# A nanobody against a plasmid stabilization protein

The starting design was a nanobody (VHH) modelled against one face of a plasmid stabilization system protein from Alphaproteobacteria.

Target sequence: MTPKAVIFTPEALQDISDIYDWISSQGGAAIAASYLTRLESYCLCFDLLPERGSLRHDLRKGLRVTSFERRITLTSVVTQTEVIFVRLFRRGRDWEALVRTETD

Starting nanobody: EVQLVESGGGLVQAGESLRLSCAASGSVGGISNEGWYRQPPGKQREGVAAIAIDDDTLYAESVKGRFAISKANAKNTVYLQMNSLRPEDTAVYYCKVIVRRRRYWGQGTQVTVSS

The two are predicted to dock like this:
Amino acid sequence: MTPKAVIFTPEALQDISDIYDWISSQGGAAIAASYLTRLESYCLCFDLLPERGSLRHDLRKGLRVTSFERRITLTSVVTQTEVIFVRLFRRGRDWEALVRTETD
Amino acid sequence: EVQLVESGGGLVQAGESLRLSCAASGSVGGISNEGWYRQPPGKQREGVAAIAIDDDTLYAESVKGRFAISKANAKNTVYLQMNSLRPEDTAVYYCKVIVRRRRYWGQGTQVTVSS
């Protein structure tokens, strides 16, 4: 009996790459790498505590929304065996509009 | 290879405190996550607390304000301070660590809280 598997969708993996590029352009590769290491560590904590953040059924059934360091919005869904990170958005993006477009 | 040894469990009365320890040994370079989960009698396992590489902490709602997770990196040890214990905290408590993207967990320590 193990904690849930933490999964990133292909779209979430692209989001992580985009966040890396954005941070790197602002503060350099070392800062970006350090930030992503902390972000990954935080996401992995969801294996034990998967039901984090606010439920936003209005955006997508079962969608949970939380933030990391007030800079990254994390969206996820929880199944019996997995925590699936659907998308990650840096601060300043209209992430609700983006999620609604993809849901529709 | 990583091995985890939990200690500090026992029988206590409601309102008392216990401190659990989980010592990691073996190839322990690069611990990135640590946490505690528990299995109450006749119930599914549930997460209790987690601590990320930058010391950010997360707690189950049922233990917020009563439990505190901490770590001593020099000792490769994670702790769970459990205060104001309640009978519903009765469970086997397990620690978990992540080292180089592999998860490890211990054999568990029993905590029993009598009313």
């Amino acid at each position: 009996m193990t904690p849930k598997a933490v999964i990133f969708t292909p779209e979430a993996l692209q989001d992580i790459s985009d966040i890396y590029d954005w941070i790197s352009s602002q503060g350099g590769a070392a800062i970006a790498a350090s930030y992503l290491t902390r972000l990954e560590s935080y996401c992995l904590c969801f294996d034990l505590l998967p039901e984090r953040g606010s439920l936003r059924h209005d955006l997508r059934k079962g969608l949970r929304v939380t933030s990391f360091e007030r800079r990254i919005t994390l969206t996820s869904v929880v199944t019996q065996t997995e925590v699936i990170f659907v998308r990650l958005f840096r601060r300043g993006r209209d992430w609700e509009a983006l999620v609604r477009t993809e849901t529709d | 290879e990583v091995q985890l040894v939990e200690s500090g469990g026992g029988l206590v009365q409601a309102g008392e405190s216990l401190r659990l320890s989980c010592a990691a040994s073996g190839s322990v370079g690069g611990i990135s996550n640590e946490g505690w989960y528990r299995q109450p009698p006749g119930k599914q396992r549930e997460g209790v607390a987690a601590i990320a590489i930058d010391d950010d902490t997360l707690y189950a709602e049922s233990v917020k304000g009563r439990f505190a997770i901490s770590k001593a990196n020099a000792k490769n040890t994670v702790y769970l301070q459990m205060n104001s214990l309640r009978p519903e905290d009765t469970a086997v408590y397990y620690c978990k660590v992540i080292v180089r993207r592999r998860r490890y967990w211990g054999q568990g320590t029993q905590v029993t809280v009598s009313s």

Numbering is sequential along each chain rather than by an antibody scheme. The structures came from models, and all binding effects were computed from them rather than measured.

The nanobody lay along a target helix. CDR1 hydrogen-bonded to the target's Ser41, CDR2 covered its Arg38, Tyr42 and Cys45, and CDR3 formed salt bridges with its Glu40 and Asp47. Framework residues reached the target's Leu48 and N-terminus. Each trial made replacements in the template, the best design up to that point, and was compared with it.

## CDR1 and CDR2 around the target's Ser41

The first trial, N33D/A52P, was predicted to bind far more weakly. The binder's Asn33 had hydrogen-bonded to the target's Ser41, including its backbone, and Ala52 had packed against the same serine. Aspartate lacks asparagine's donor group and proline constrains the backbone, so either could have interfered, but the variant had no reliable pose to examine.

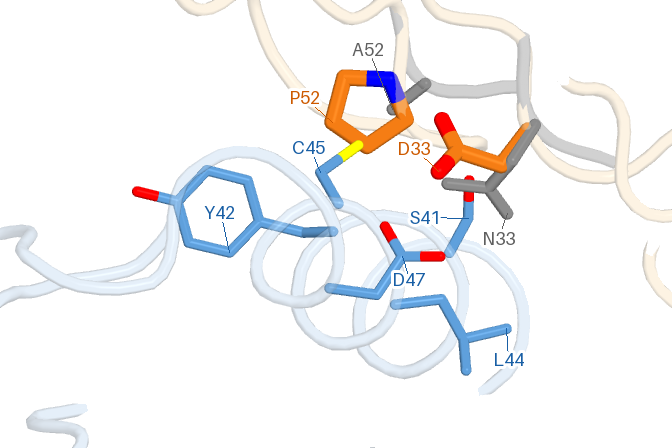
N33D/A52P laid onto the template's pose near the target's Ser41, Leu44 and Cys45, with old side chains gray, new ones orange and target residues blue. These views use one predicted model apiece and draw its polar contacts as dashes; some don't hold up in repeat predictions, and the text doesn't count them.

I51V/I53N left predicted binding about the same, and the template was kept. Binder position 51 only grazed the target's Cys45 with either residue. Ile53 had packed against the target's Thr37, Arg38 and Ser41 and made a backbone hydrogen bond to Ser41, whereas asparagine retained only Arg38. The contacts do not explain why these losses were tolerated.

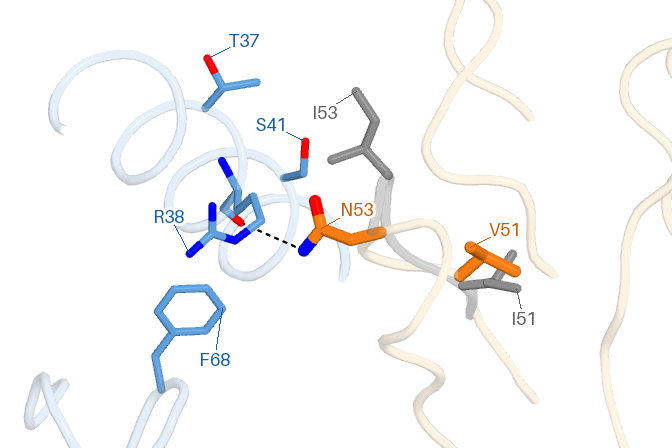
I51V/I53N with the target's Thr37, Arg38, Ser41 and Phe68.

With S32Q/I51Y, the nanobody was predicted to bind much more weakly. Its Ser32 had made a backbone hydrogen bond to the target's Ser41, while Ile51 had been marginal to the interface. Position 51 usually points into a nanobody's core, where tyrosine might fit poorly, but no convincing pose emerged and neither replacement was tested alone.

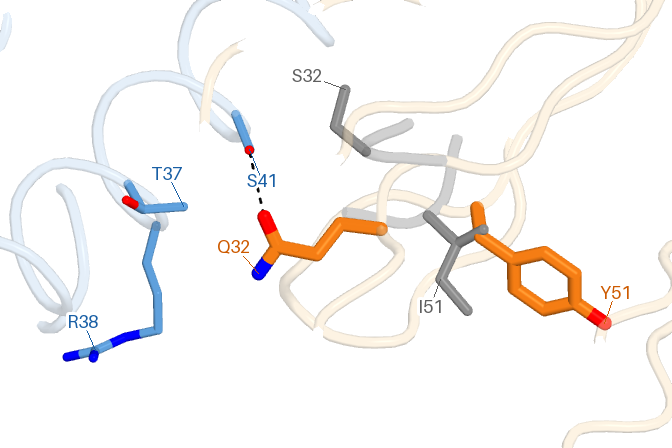
S32Q/I51Y with the target's Thr37, Arg38 and Ser41.

## The helix from Tyr42 to Asp47

L58I/R103L was predicted to bind far more weakly and could not be placed with confidence. The binder's Leu58 had rested on the target's Tyr42, Cys45 and Arg52. Its Arg103 had paired with the target's Asp47 and hydrogen-bonded to the backbone of Lys4. Leucine can make neither of those polar interactions, although isoleucine's different branching at 58 may also have mattered.

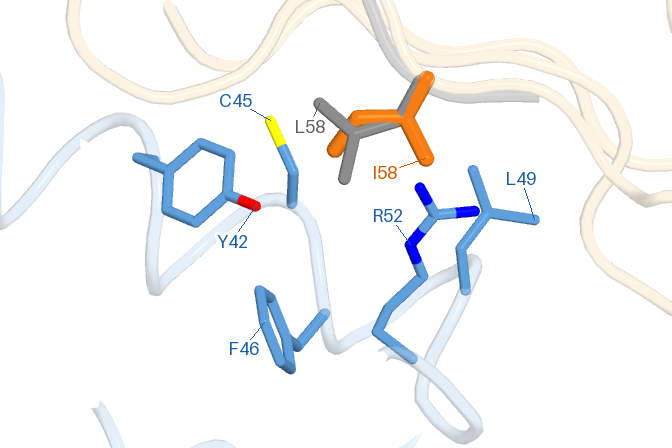
L58I laid onto the template's pose beside the target's Tyr42, Cys45 and Arg52.

On its own, N33Y gave a design predicted to bind much more weakly. The binder's small amide had fitted against the target's Ser41 and Leu44. No dependable pose was found for the tyrosine variant, suggesting that a ring could not reproduce that close, hydrogen-bonded fit.

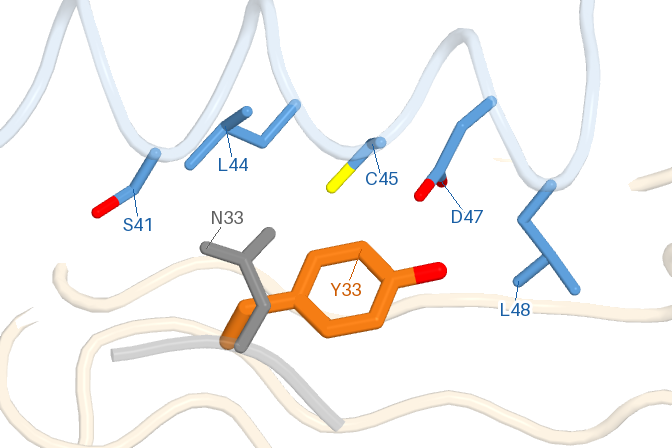
N33Y with the target's Ser41, Leu44, Cys45 and Asp47.

I98Y was predicted to bind more tightly and became the template. In CDR3, Ile98 had touched only the target's Leu44. Tyrosine kept that contact and reached the target's Asp47, packing against it and adding a hydrogen bond, while the binder's Lys96 stopped packing there. A ring with a polar tip plausibly suited a spot where a hydrophobic side chain adjoined an acid.

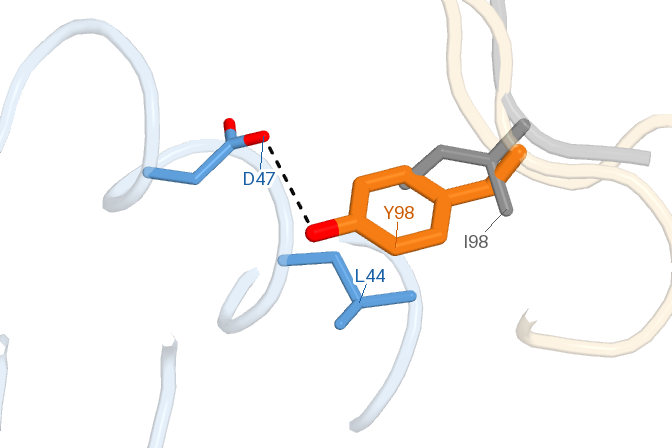
I98Y with the target's Leu44 and Asp47.

Next came D56I, which was predicted to bind far more tightly and was carried forward with I98Y. The binder's Asp56 had scarcely reached the target's Tyr42, but isoleucine packed against it. The binder's Arg45 also gained contact with the target's Thr2. The likely benefit was a nonpolar surface against the aromatic ring, in place of a charge that is costly to bury.

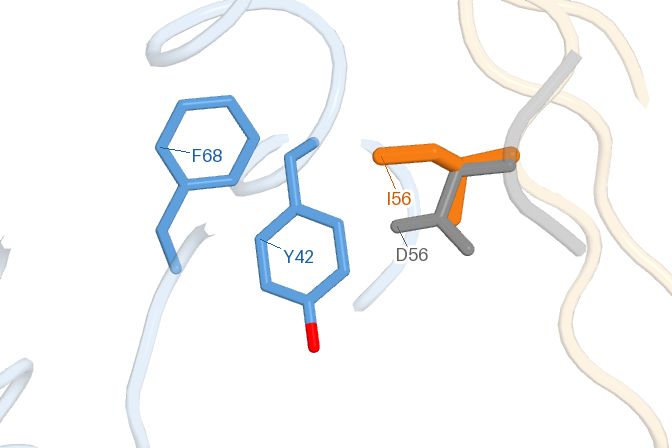
D56I with the target's Tyr42 and Phe68.

For N33W, the prediction was much weaker binding. In this template the binder's Asn33 hydrogen-bonded to the backbone of the target's Ser41 and packed on Leu44. Like tyrosine, tryptophan yielded no trustworthy pose, consistent with too little room for a ring.

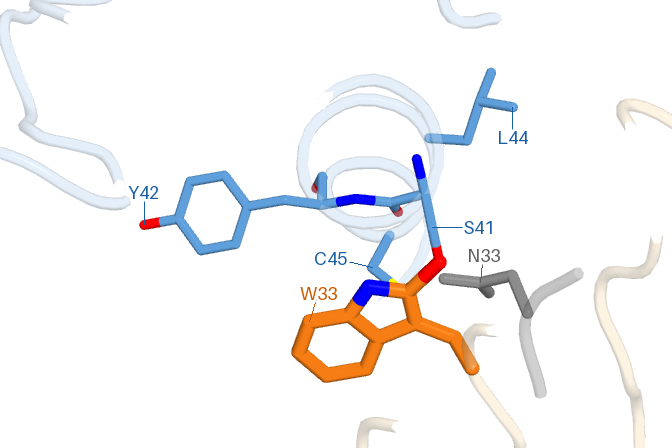
N33W with the target's Ser41, Tyr42, Leu44 and Cys45.

## Charged residues and the edges of the site

The R103F variant was predicted to bind far more weakly. The binder's Arg103 had packed on the target's Pro3 while bridging Asp47 and the backbone of Lys4. Phenylalanine offers bulk without charge or hydrogen-bond donors, and the lack of a settled pose suggested that bulk was no substitute.

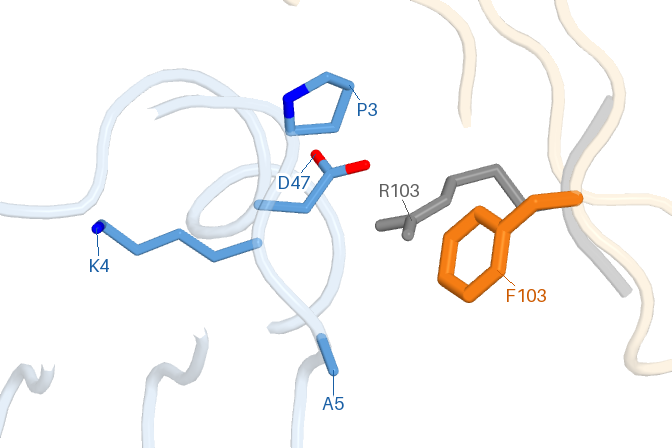
R103F laid onto the template's pose beside the target's Pro3, Lys4 and Asp47.

D54G/R101G was predicted to bind more weakly. It removed the salt bridges from the binder's Asp54 to the target's Arg38 and from Arg101 to the target's Glu40. Gly54 barely reached Arg38, Gly101 made no lasting contact, and the binder's Ile53 also stopped packing on Arg38. These losses apparently outweighed any relief of repulsion between Asp54 and the target's Glu69, though the pair could not be separated.

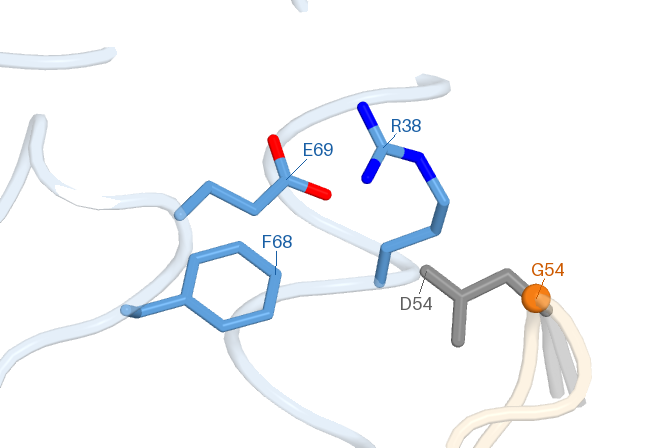
D54G with the target's Arg38, Phe68 and Glu69.

## The CDR loops beside the target's Ser41 and Leu44

Combining N33Y/R100Y produced a nanobody predicted to bind much more weakly, with no credible pose. The binder's Arg100 had only brushed the target's Leu44, while Asn33 had packed there and bonded to Ser41. N33Y had already been damaging alone, so this said little about position 100.

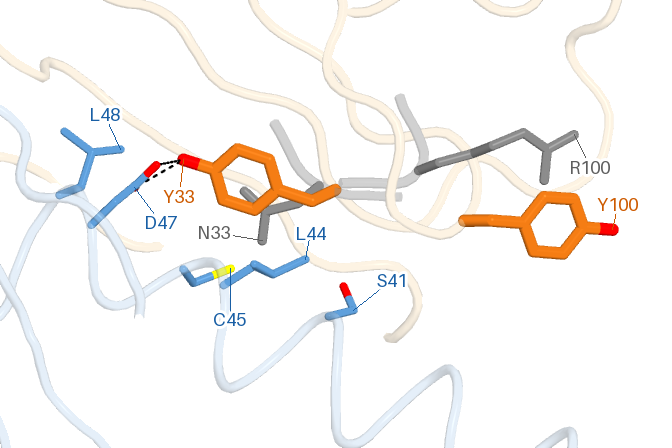
N33Y/R100Y with the target's Ser41, Leu44, Cys45 and Asp47.

S32L/R101G was predicted to bind more tightly, and both replacements joined the template. The binder's Leu32 kept serine's backbone hydrogen bond to the target's Ser41 and added packing on Glu40 and Ser41, while Gly101 gave up the Glu40 salt bridge. Elsewhere, the binder's Tyr59 gained a backbone hydrogen bond to the target's Arg52, and Tyr98 lost its contacts with Asp47.

Leucine's packing may have helped, but neither replacement was isolated. The Glu40 bridge was evidently dispensable here, which in hindsight cast more suspicion on D54G in the earlier pair.

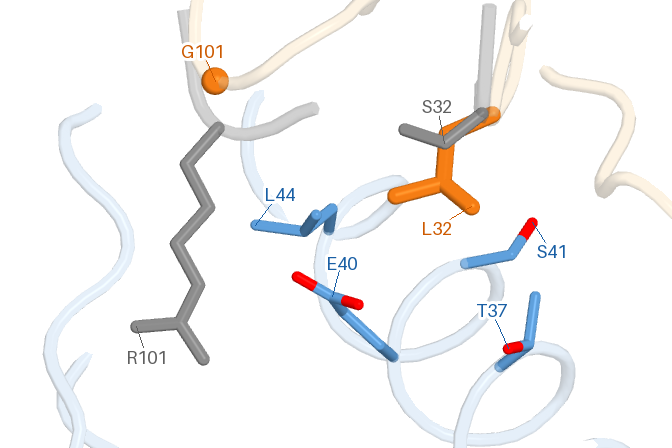
S32L/R101G with the target's Thr37, Glu40, Ser41 and Leu44.

A52L, in CDR2, was predicted to bind far more weakly. Alanine had sat against the target's Ser41, whereas leucine packed on its Tyr42 and Cys45. Meanwhile the binder's Ala50 left Cys45, Ile56 left Tyr42, and Asp54 lost its salt bridge to Arg38. The larger side chain seems to have pushed its neighbors off the helix.

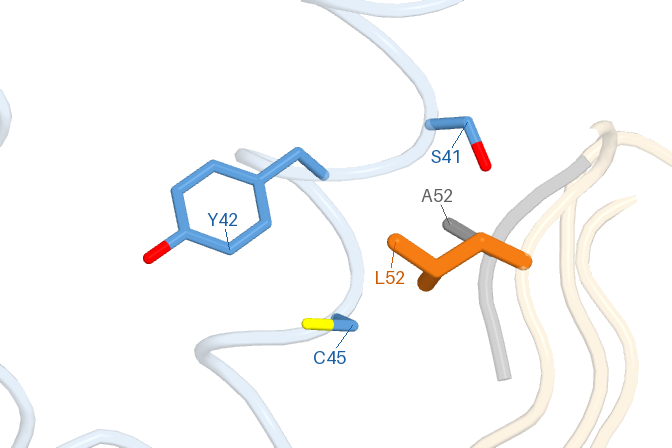
A52L with the target's Ser41, Tyr42 and Cys45.

## CDR1 and the CDR3 contact with Asp47

Much weaker binding was predicted for N33T/R103T. The binder's Thr33 packed on the target's Ser41, Leu44 and Cys45 but lacked asparagine's hydrogen bond to the Ser41 backbone. Thr103 made no steady contact, abandoning the target's Lys4 and Asp47, and the binder's Asp54 lost its bridge to Arg38. Extra packing apparently could not repay the polar losses, whichever replacement mattered more.

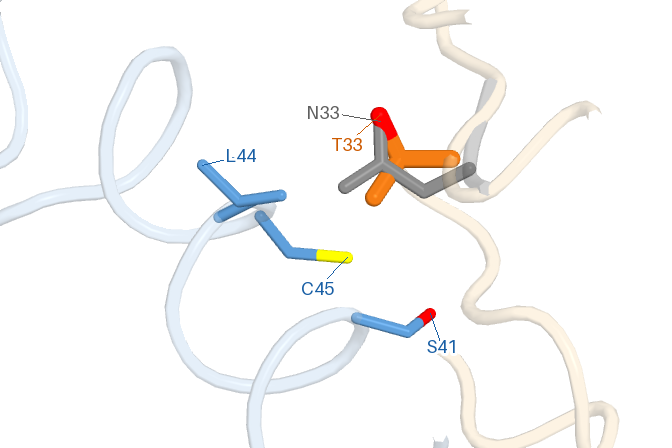
N33T with the target's Ser41, Leu44 and Cys45.

The R103D design was predicted to bind far more weakly. Where the binder's arginine had engaged the target's Asp47 and Lys4 backbone, aspartate put a like charge beside Asp47. The binder's Asn33 also lost its bond to the target's Ser41 backbone. Repulsion probably contributed, but the neutral replacements at 103 pointed to the loss of arginine's interactions as the shared problem.

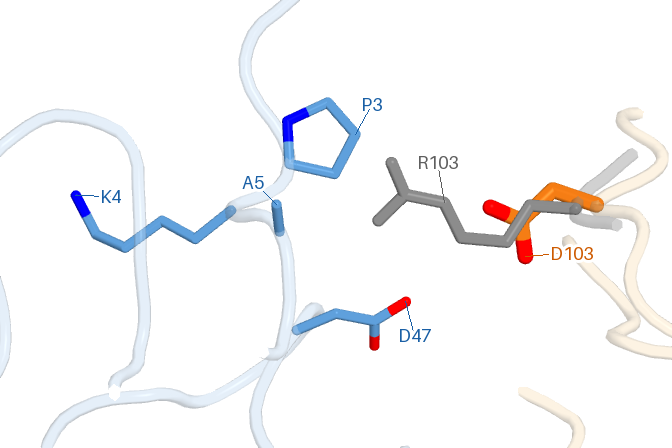
R103D with the target's Pro3, Lys4 and Asp47.

With L32Y, the nanobody was predicted to bind more weakly. The binder's Tyr32 kept the backbone hydrogen bond to the target's Ser41 and the packing on Glu40, but its side chain lay against Leu44 instead of Ser41. Leucine may have fitted the helix better, though the contacts alone do not settle why.

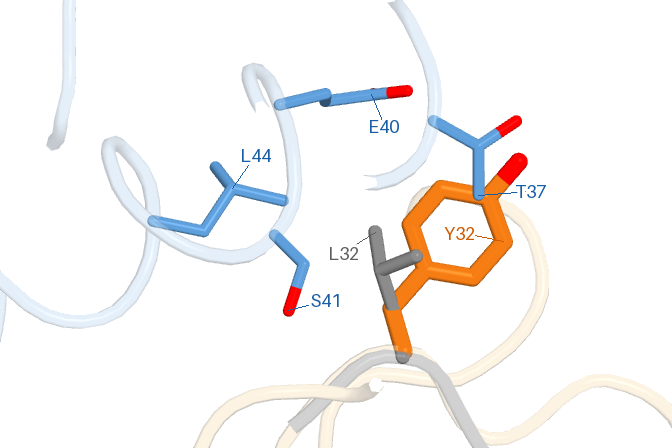
L32Y with the target's Thr37, Glu40, Ser41 and Leu44.

## What the target wants from a binder

The best design carried S32L/D56I/I98Y/R101G. It had a confidently modelled interface and was predicted to bind far more tightly than the start.

Final nanobody: EVQLVESGGGLVQAGESLRLSCAASGSVGGILNEGWYRQPPGKQREGVAAIAIDDITLYAESVKGRFAISKANAKNTVYLQMNSLRPEDTAVYYCKVYVRGRRYWGQGTQVTVSS

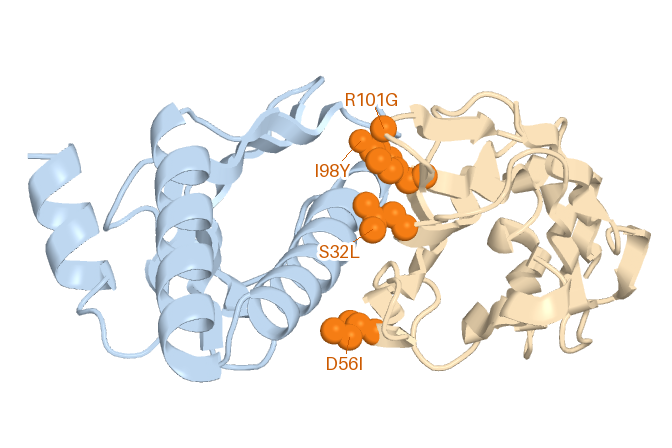
The whole final complex, with the target pale blue, the binder pale orange and side chains that differ from the start as orange spheres.

The predictions favored hydrophobic cover along the target's helix: isoleucine at binder position 56 against Tyr42 and Phe68, tyrosine at 98 against Leu44, and leucine rather than tyrosine at 32 against Glu40 and Ser41. They also favored keeping two polar anchors, the binder's compact Asn33 at the target's Ser41 backbone and its Arg103 between the target's Asp47 and Lys4 backbone.

The binder's Ala52 was best left small. Its Asp54, opposite the target's Arg38, and Leu58, on Tyr42 and Cys45, looked worth keeping, though both were changed only in pairs. The salt bridge from binder position 101 appeared optional. The clearest things to avoid, on these predictions, were aromatic rings at 33, added bulk at 52, and neutral or acidic side chains at 103.